Researcher: The target is a bacterial DUF3261 domain-containing protein.

Target sequence: MFRLSFCLCVLLVGCATQAPPAPVAAADTLPPLRLSPASLGRSLSLQQRLTFLADGRQRSVEALLEADPQQVQLLVLAMGQTGSRLRWDGQTLQEQRAAWLPPQVQGARVLDDLQLSLWPAPAIQAALPAGWQLQADGDHRVLSHDGQPRWTMQRLAADTIRLDNLVQGYQLTIETAAEAVPSDVPAQ

Starting minibinder: MLSDEEIERIFLEKSRERFGDRLSEEEKRKLAKKLLRFFKRSRKWQKEFGAEYNLENALSFFNQVARFWEDRIFGTLSDDPFDLNQ

Predicted complex (target, then binder):
């Protein structure tokens, strides 16, 4: 009769009656951060080169970021042509995306990466869902879920950061034109 | 091959056509200078994309970038930001 006891030990899988909820498909995505425009605490007009490295392939695009307390707008230029345009006003994200833009270049993901890189660390921390933590210092940021790093950033030079999206498996290098670099940057 | 001054002039002329009285002449001149700075940086970064310093590329850059800033300034999205018609 111990076969049913082993089935109950398989129901130790009783974790199975409380079966792990569709395990951690949520851990397969970063939270969409969508920080309020005002929480940036300043206005920005940036021109950037974004270089993606994924699966050994490298692709560069240009991004223009316009941020003020009312809205964040992002223009992504690929091969000199508008590939994506976003407007985030704190309530609604609007995206217009060209059909030819490679799926690896996601404007909403770029916006989230820029917010994680540019917004003050306290504003990010205040907006994180339960289970997520940000550790930040002058040259580094680490976004973790339950102690596991999921997204990281490091400053490589005064005008250059590199981030790693450990969930989606890409590296993004961001080079920013020197003008409009904020002088007050606790949050790298 | 156009000079920086010629490209800036093109941007100023296009700004006058596009914005008319919605921007002052001083605002149009500042916009043309900003467009030139961004265009020069874009050229430097996009060498692999073959974007040359010429009329066609300047007009394309204006249509994409100045219209992007227009939507920010006036709070409306253009109907089709991917339409490159002048």
């Amino acid at each position: 009769m111990f076969r049913l006891s082993f089935c109950l030990c398989v129901l130790l899988v009783g974790c199975a009656t409380q079966a792990p909820p569709a395990p951690v498909a949520a851990a397969d995505t970063l939270p969409p951060l969508r920080l309020s425009p005002a929480s940036l605490g300043r206005s920005l007009s940036l021109q950037q080169r974004l270089t993606f490295l994924a699966d050994g392939r490298q692709r560069s695009v240009e991004a223009l970021l316009e941020a003020d307390p009312q809205q964040v707008q992002l223009l992504v230029l690929a091969m000199g042509q508008t590939g994506s345009r976003l407007r985030w006003d704190g309530q609604t994200l609007q995206e217009q995306r060209a059909a030819w833009l490679p799926p690896q270049v996601q404007g909403a993901r770029v916006l989230d990466d820029l917010q994680l890189s540019l917004w003050p660390a306290p504003a990010i921390q205040a907006a994180l869902p339960a289970g997520w933590q940000l550790q930040a210092d002058g040259d580094h940021r680490v976004l973790s879920h339950d102690g596991q790093p999921r997204w990281t950033m490091q400053r490589l030079a005064a005008d250059t950061i590199r981030l790693d999206n450990l969930v989606q498996g890409y590296q993004l290098t961001i080079e920013t034109a020197a003008e409009a670099v904020p002088s007050d940057v606790p949050a790298q | 091959m156009l000079s920086d001054e010629e490209i800036e002039r093109i941007f100023l002329e296009k700004s006058r056509e596009r914005f008319g009285d919605r921007l002052s002449e001083e605002e149009k001149r500042k916009l043309a200078k900003k467009l030139l700075r961004f265009f020069k940086r874009s050229r430097k970064w996009q060498k692999e994309f073959g974007a040359e310093y010429n009329l066609e590329n300047a007009l394309s850059f204006f249509n994409q970038v100045a219209r992007f800033w227009e939507d920010r300034i006036f709070g409306t999205l253009s109907d089709d930001p991917f339409d490159l018609n002048q």

Modeller: All the structures and binding effects here are computed, not measured.

Researcher: How does S42H alter the binder's interaction with the target?

Modeller: The predicted interaction is essentially unaltered, so the starting design remains the parent. Ser42, on binder helix 2, hydrogen-bonds to target Glu62. Histidine keeps that bond and adds some packing, so either polar side chain appears to suit this carboxylate.

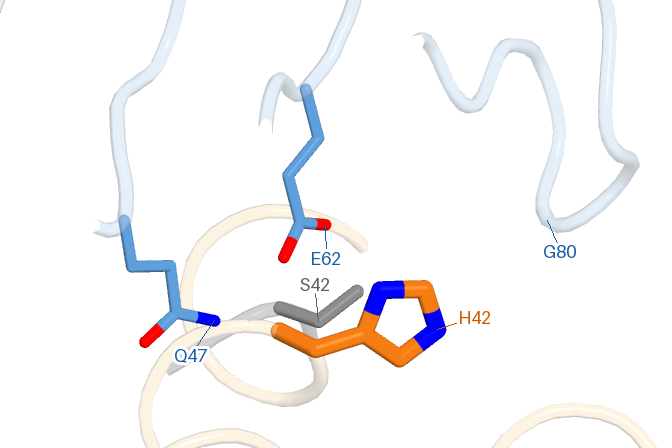
S42H beside target Gln47, Glu62 and Gly80, with the old side chain gray, the new one orange and target residues blue. The close-ups each come from a single predicted structure, whose polar contacts are dashed; the discussion ignores those that don't recur across predictions.

Researcher: Should Q64Y with D71Q be considered a downgrade from the parent?

Modeller: Yes, a large predicted downgrade, and it is dropped. On binder helix 3, Gln64 lies against target Leu77, Gln81 and Thr82 and hydrogen-bonds to Gly80 and Thr82, while Asp71 forms a salt bridge with target Arg85. The variant cannot be placed reliably, so its contacts are unknown. Losing both the amide and the negative charge may be the cause.

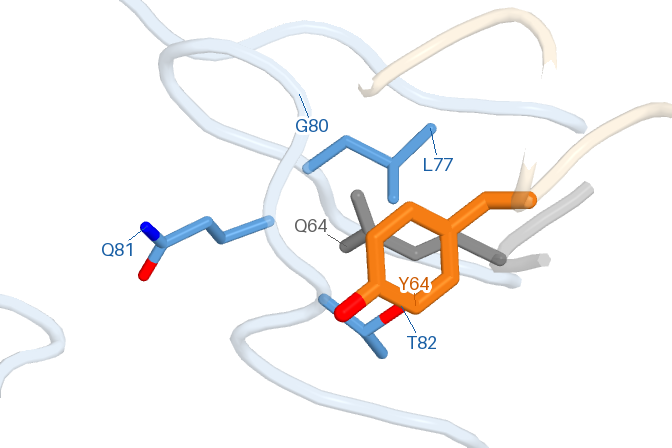
Q64Y with target Leu77, Gly80, Gln81 and Thr82.

Researcher: Is S60R with S78Y neutral as far as binding goes?

Modeller: Yes, neutral in the prediction, and the parent stays. Binder position 60, on helix 3, only grazes the target around Gly80 as either residue, and loop position 78 has no lasting contact before or after. Binder Gln64 loses its hydrogen bonds to target Thr82 without evident cost.

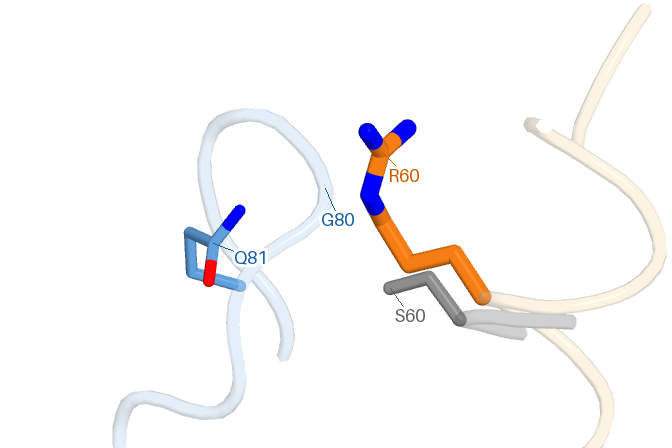
S60R with target Gly80 and Gln81.

Researcher: Does R37K with Q64Y gain affinity?

Modeller: No, predicted affinity falls, so neither is kept. Arg37 on binder helix 2 forms a salt bridge with target Glu179, which lysine hardly reaches. Binder Tyr64 still rests against target Leu77 and Gln81 but lacks glutamine's hydrogen bonds. Both variants carrying Q64Y suffer, suggesting that the ring fits this polar site poorly, though neither isolates it.

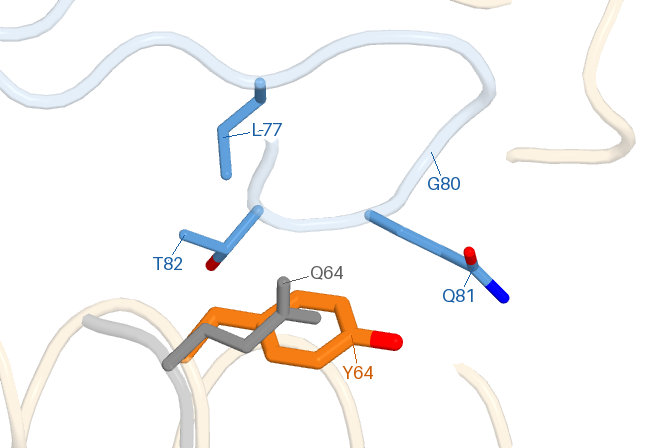
Q64Y among target Leu77, Gly80, Gln81 and Thr82.

Researcher: Is the S78Q variant a poorer binder than the parent?

Modeller: No, it is modelled as equivalent, and the parent stands. Neither serine nor glutamine at this binder loop position holds a steady target contact, which fits the tolerance of tyrosine there too.

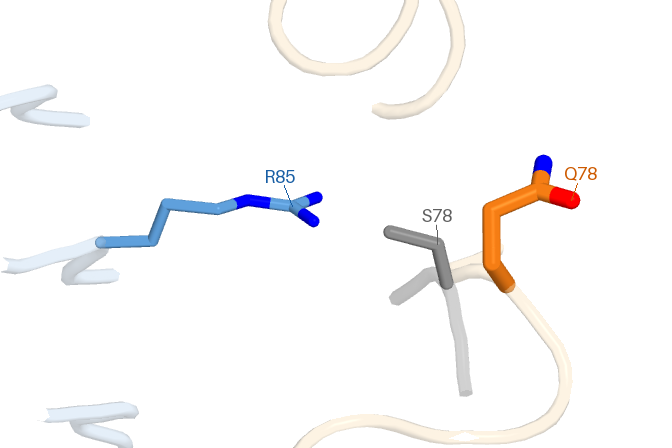
S78Q with target Arg85.

Researcher: True or false: W45H with F61Y weakens binding.

Modeller: True, predicted binding is weaker, and the pair is set aside. Trp45 on binder helix 2 spreads across target Gln47, Gln48, Arg49 and Glu62, with a backbone hydrogen bond to Arg49. The smaller histidine keeps only the Arg49 packing. On helix 3, Tyr61 gains contacts that Phe61 lacks, hydrogen-bonding to target Glu62 and touching target Leu77, but apparently too little to replace the indole.

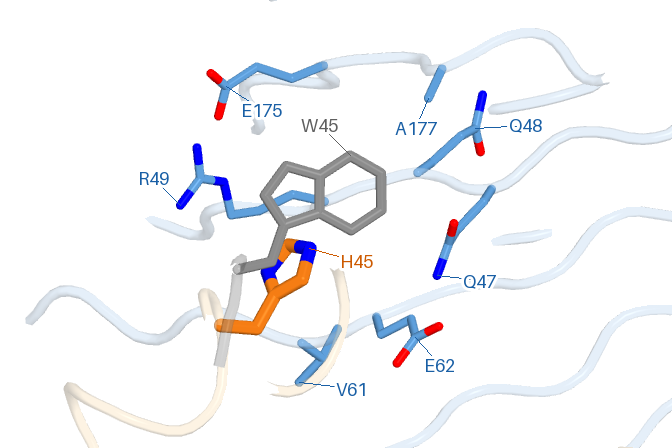
W45H with target residues including Gln47, Gln48, Arg49 and Glu62.

Researcher: What does L77F with F82A do to the interaction?

Modeller: The predicted interaction is enhanced, and this becomes the parent. In the binder's loop, Leu77 only brushes target Arg87, whereas Phe77 lies across Arg85, Leu86, Arg87, Gln94 and Glu95. Ala82 gives up Phe82's contact with target Gln96, but binder Ser78 and Asp80 gain backbone hydrogen bonds to that residue, and Leu84 settles against it. The flat ring plausibly suits these strands while alanine lets the loop resettle, but their contributions cannot be separated.

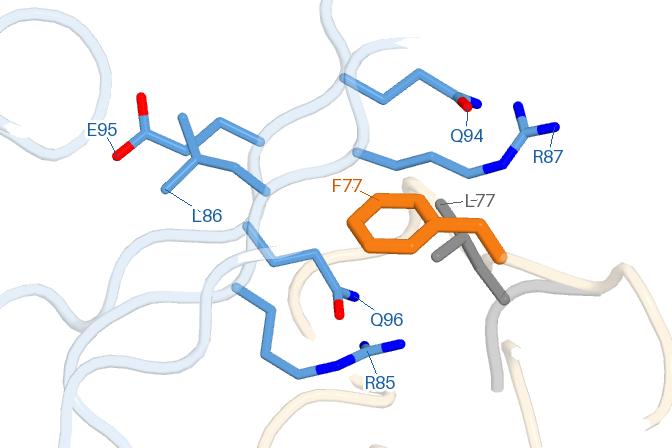
L77F with target Arg85, Leu86, Arg87, Gln94, Glu95 and Gln96.

Researcher: Is W45K with I73H a step down from that parent?

Modeller: Yes, a large step down in predicted binding, so it is discarded. Binder Lys45 retains only the Arg49 packing from tryptophan's broad footprint, and puts a positive charge beside that target arginine. On helix 3, His73 loses Ile73's contacts with target Val185 and Gln188. The binder also shifts, perhaps from lost packing and repulsion together.

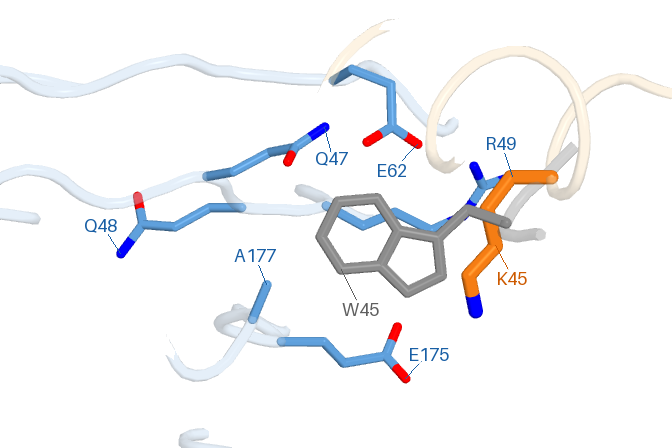
W45K with target residues including Gln47, Arg49, Glu62 and Ala177.

Researcher: Is W45K with I73W a neutral change?

Modeller: No, it is predicted to be detrimental, and the parent stays. Binder Lys45 again sits by the like charge of target Arg49, while Trp73 trades isoleucine's contacts for target Pro186. That remaining packing may explain why the loss is smaller than with His73.

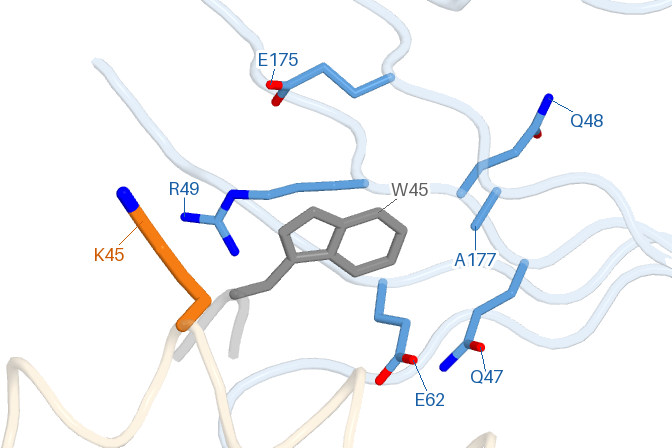
W45K beside target Gln47, Gln48, Arg49, Glu62, Glu175 and Ala177.

Researcher: Is L84Q a gain-of-affinity mutation?

Modeller: No, computed affinity is about unchanged, so leucine stays. In the binder's loop, Leu84 touches target Thr82, Arg85, Gln96, Arg97 and Ala98. Glutamine holds none of these, and the loop's backbone bonds to Gln96 go too. The contacts do not explain why this costs so little.

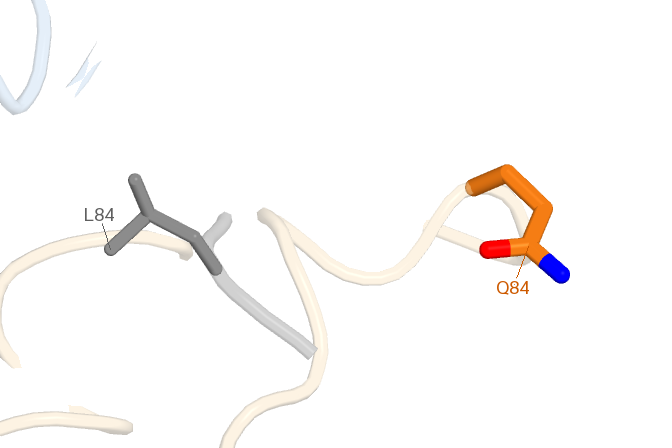
L84Q, with the old binder overlaid on the new pose and no target residue near enough to draw.

Researcher: Does the K30Y variant bind more poorly than the parent?

Modeller: No, it is expected to bind equally well, and it is not adopted. Lys30 on binder helix 2 just skims target Asp184, while tyrosine rests on Pro182 and Val185. These lie near the target's chain end, where mobility might make extra packing worth little.

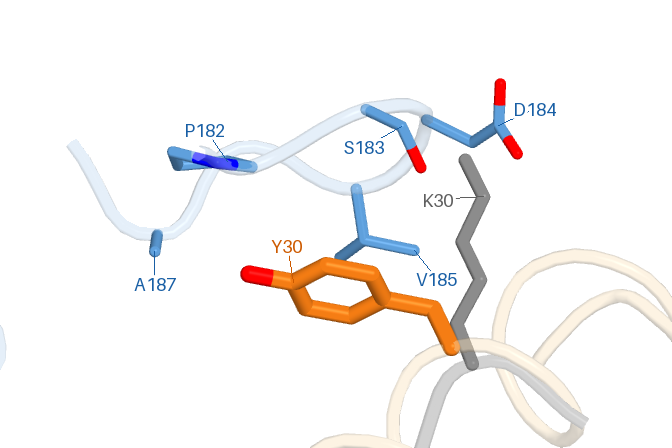
K30Y with target Pro182, Ser183, Asp184, Val185 and Ala187.

Researcher: True or false: F38P with F77I makes a weaker binder.

Modeller: True, far weaker in the prediction, and both are rejected. Binder Pro38 keeps the backbone hydrogen bond to target Gln47 but loses phenylalanine's packing against Gln47 and Leu64. Binder Ile77 only grazes target Gln71 and Arg87, leaving the ring's broad patch, and the pose moves. Proline may also distort helix 2, so either mutation could be responsible.

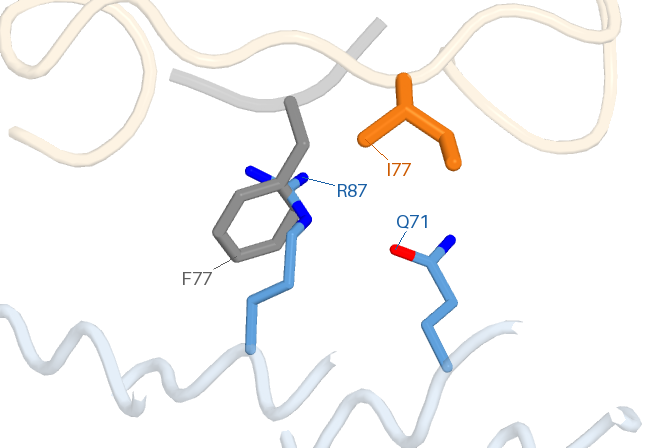
F77I with target Gln71 and Arg87, the old binder overlaid on the new pose.

Researcher: How do R41Q and R43I together alter the interaction?

Modeller: They enhance it in the prediction, giving the next parent. On binder helix 2, Gln41 touches target Gln47 and Ala177 just as arginine does, and position 43 has no steady contact either way. Elsewhere, binder Gln46 and Gln64 gain hydrogen bonds to the backbone of target Gly80, while Gln46 releases Glu62. Removing the two positive charges may let the helices seat differently, but the local contacts offer no clear reason.

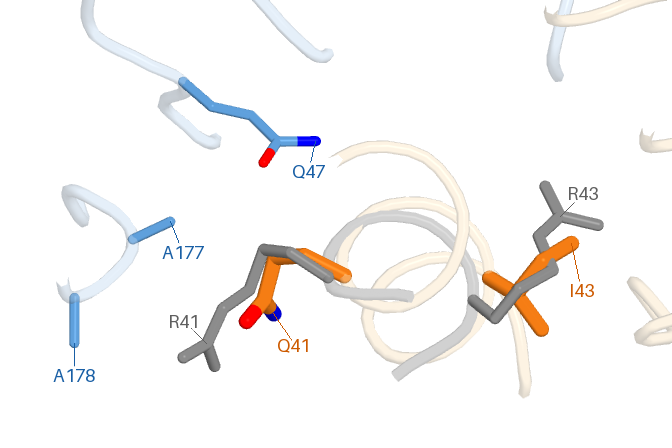
R41Q and R43I with target Gln47, Ala177 and Ala178.

Researcher: Would W45I with Q64T count as a downgrade?

Modeller: Yes, a predicted downgrade, so the parent holds. Binder Ile45 still meets target Gln47, Arg49 and Glu62, but loses Gln48, Ala177 and the backbone bond to Arg49. Binder Thr64 keeps contact with target Gly80, Gln81 and Thr82, yet lacks glutamine's side-chain bonds to Thr82 and its reach to target Leu77. Both replacements may simply be too short.

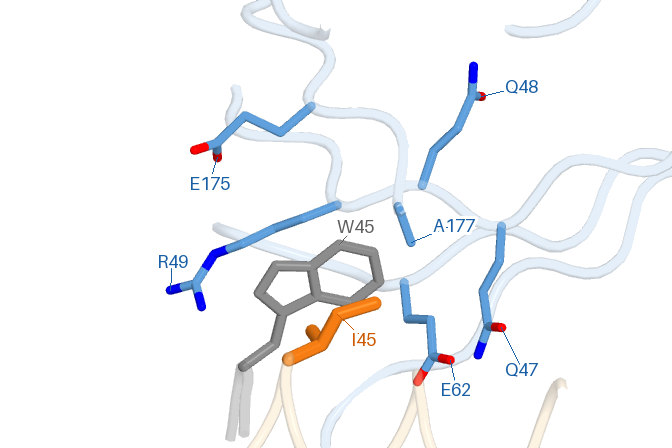
W45I with target residues including Gln47, Gln48, Arg49, Glu62 and Ala177.

Researcher: Is R67V with R72E neutral for binding?

Modeller: Yes, it is modelled as neutral, and neither is carried forward. On binder helix 3, Val67 removes a positive charge near target Arg85. Glu72 loses Arg72's salt bridge to target Asp68 and brings a negative charge close to both Glu66 and Asp68. Relieving one repulsion while creating another may cancel out.

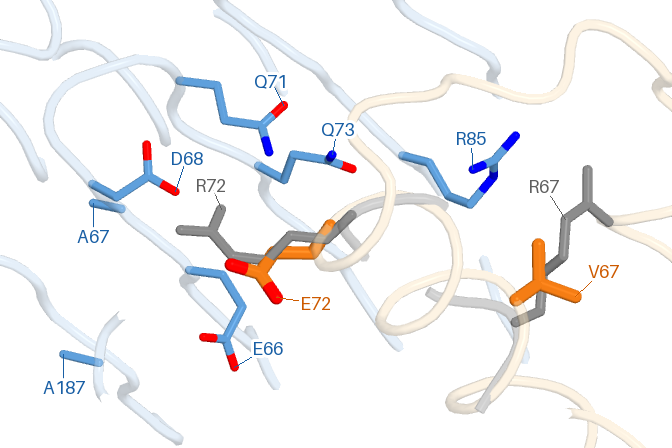
R72E and R67V with target residues including Glu66, Asp68, Gln71, Gln73 and Arg85.

Researcher: Does F38Q bring a gain in affinity?

Modeller: Yes, predicted affinity improves, and this variant becomes the parent. Like phenylalanine, binder Gln38 lies against target Gln47 and Leu64 and makes the backbone bond to Gln47. Helix 3 gains packing, Val65 on target Leu75 and Arg67 on target Arg85, although binder Lys34 loses its bonds to target Ser45 and Glu66. A slimmer, polar side chain may suit this partly polar surface and let the neighbouring helix settle.

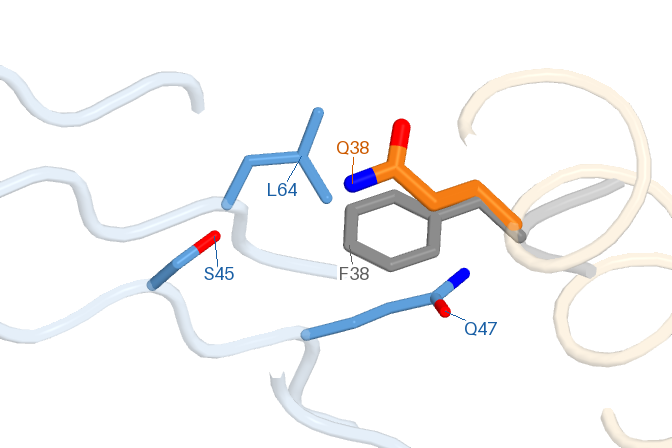
F38Q with target Ser45, Gln47 and Leu64.

Researcher: Is the variant with Q38H and Q64R a poorer binder than that parent?

Modeller: No, it is predicted to be equivalent, and the parent is retained. Binder His38 preserves glutamine's contacts with target Gln47 and Leu64. Binder Arg64 loses the side-chain bonds to target Thr82 but keeps a backbone bond there and gains one to Gly80. A long, flexible hydrogen-bond donor seems able to stand in for Gln64.

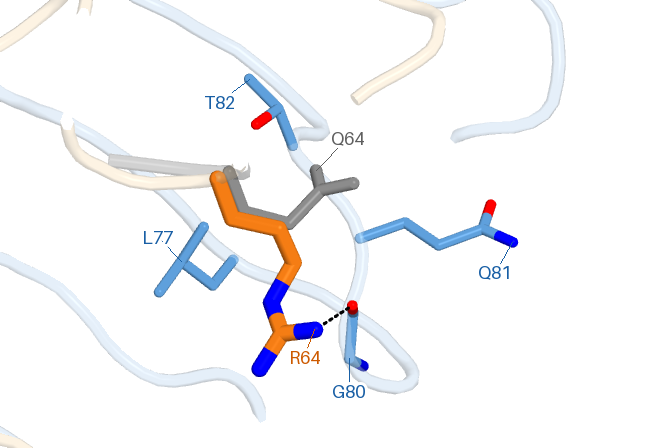
Q64R with target Leu77, Gly80, Gln81 and Thr82.

Researcher: True or false: F68S with G75E weakens the binder's hold.

Modeller: True, computed binding weakens, and the pair is dropped. Phe68 on binder helix 3 covers target Leu64, Glu66, Gln73, Leu74 and Leu75, and serine exchanges all that for a hydrogen bond to Arg85. Binder loop position 75 only skims the target as either residue. Uncovering the leucine-rich patch is the likelier cause, though it is not isolated.

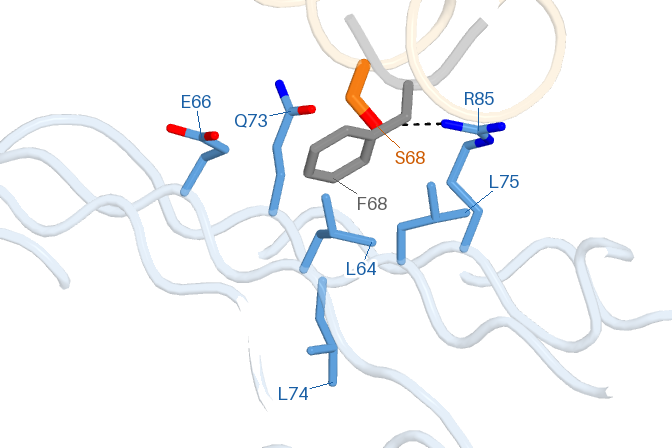
F68S with target Leu64, Glu66, Gln73, Leu74, Leu75 and Arg85.

Researcher: Which design ranks best overall?

Modeller: The one carrying F38Q, R41Q, R43I, L77F and F82A. It is predicted to bind far better than the start, with a confidently modelled interface.

Its sequence: MLSDEEIERIFLEKSRERFGDRLSEEEKRKLAKKLLRQFKQSIKWQKEFGAEYNLENALSFFNQVARFWEDRIFGTFSDDPADLNQ

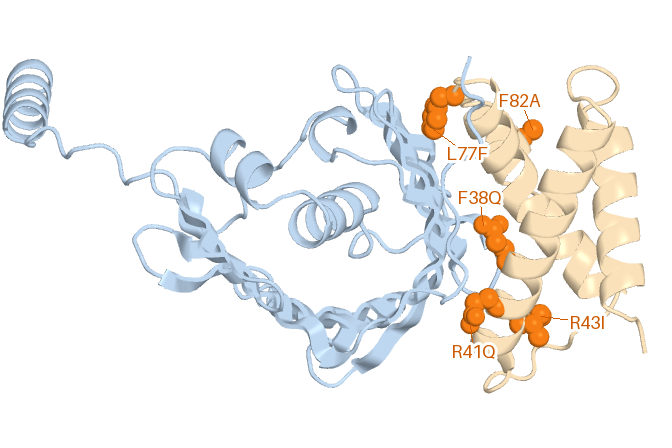
The final complex, with the target pale blue, the binder pale orange and side chains that differ from the start as orange spheres.

Researcher: What does this target want from a binder?

Modeller: The predictions favor broad aromatic side chains on its strands: binder Trp45 over target Gln47 to Arg49 and Glu62, Phe68 on the patch around target Leu64 and Leu75, and Phe77 across target Arg85 to Arg87, Gln94 and Glu95. The evidence for each comes from paired mutations.

Around those rings, they favor polar residues. Glutamine outperforms phenylalanine at binder position 38, where histidine also seems tolerated, and Gln41 with Ile43 is preferred to two arginines. Position 64 appears to need a flexible donor, glutamine or arginine, facing target Gly80 to Thr82. Binder Asp71 and Arg72 complement target Arg85 and the Glu66 and Asp68 pair, though Arg72 can be replaced alongside Arg67 at no net predicted cost.

The predictions argue against shrinking the three aromatic anchors, placing lysine beside target Arg49, putting tyrosine or threonine at binder position 64, or introducing proline at 38. The mutations tried at binder positions 30, 42, 60, 78 and 84 make little difference, even where contacts are gained or lost.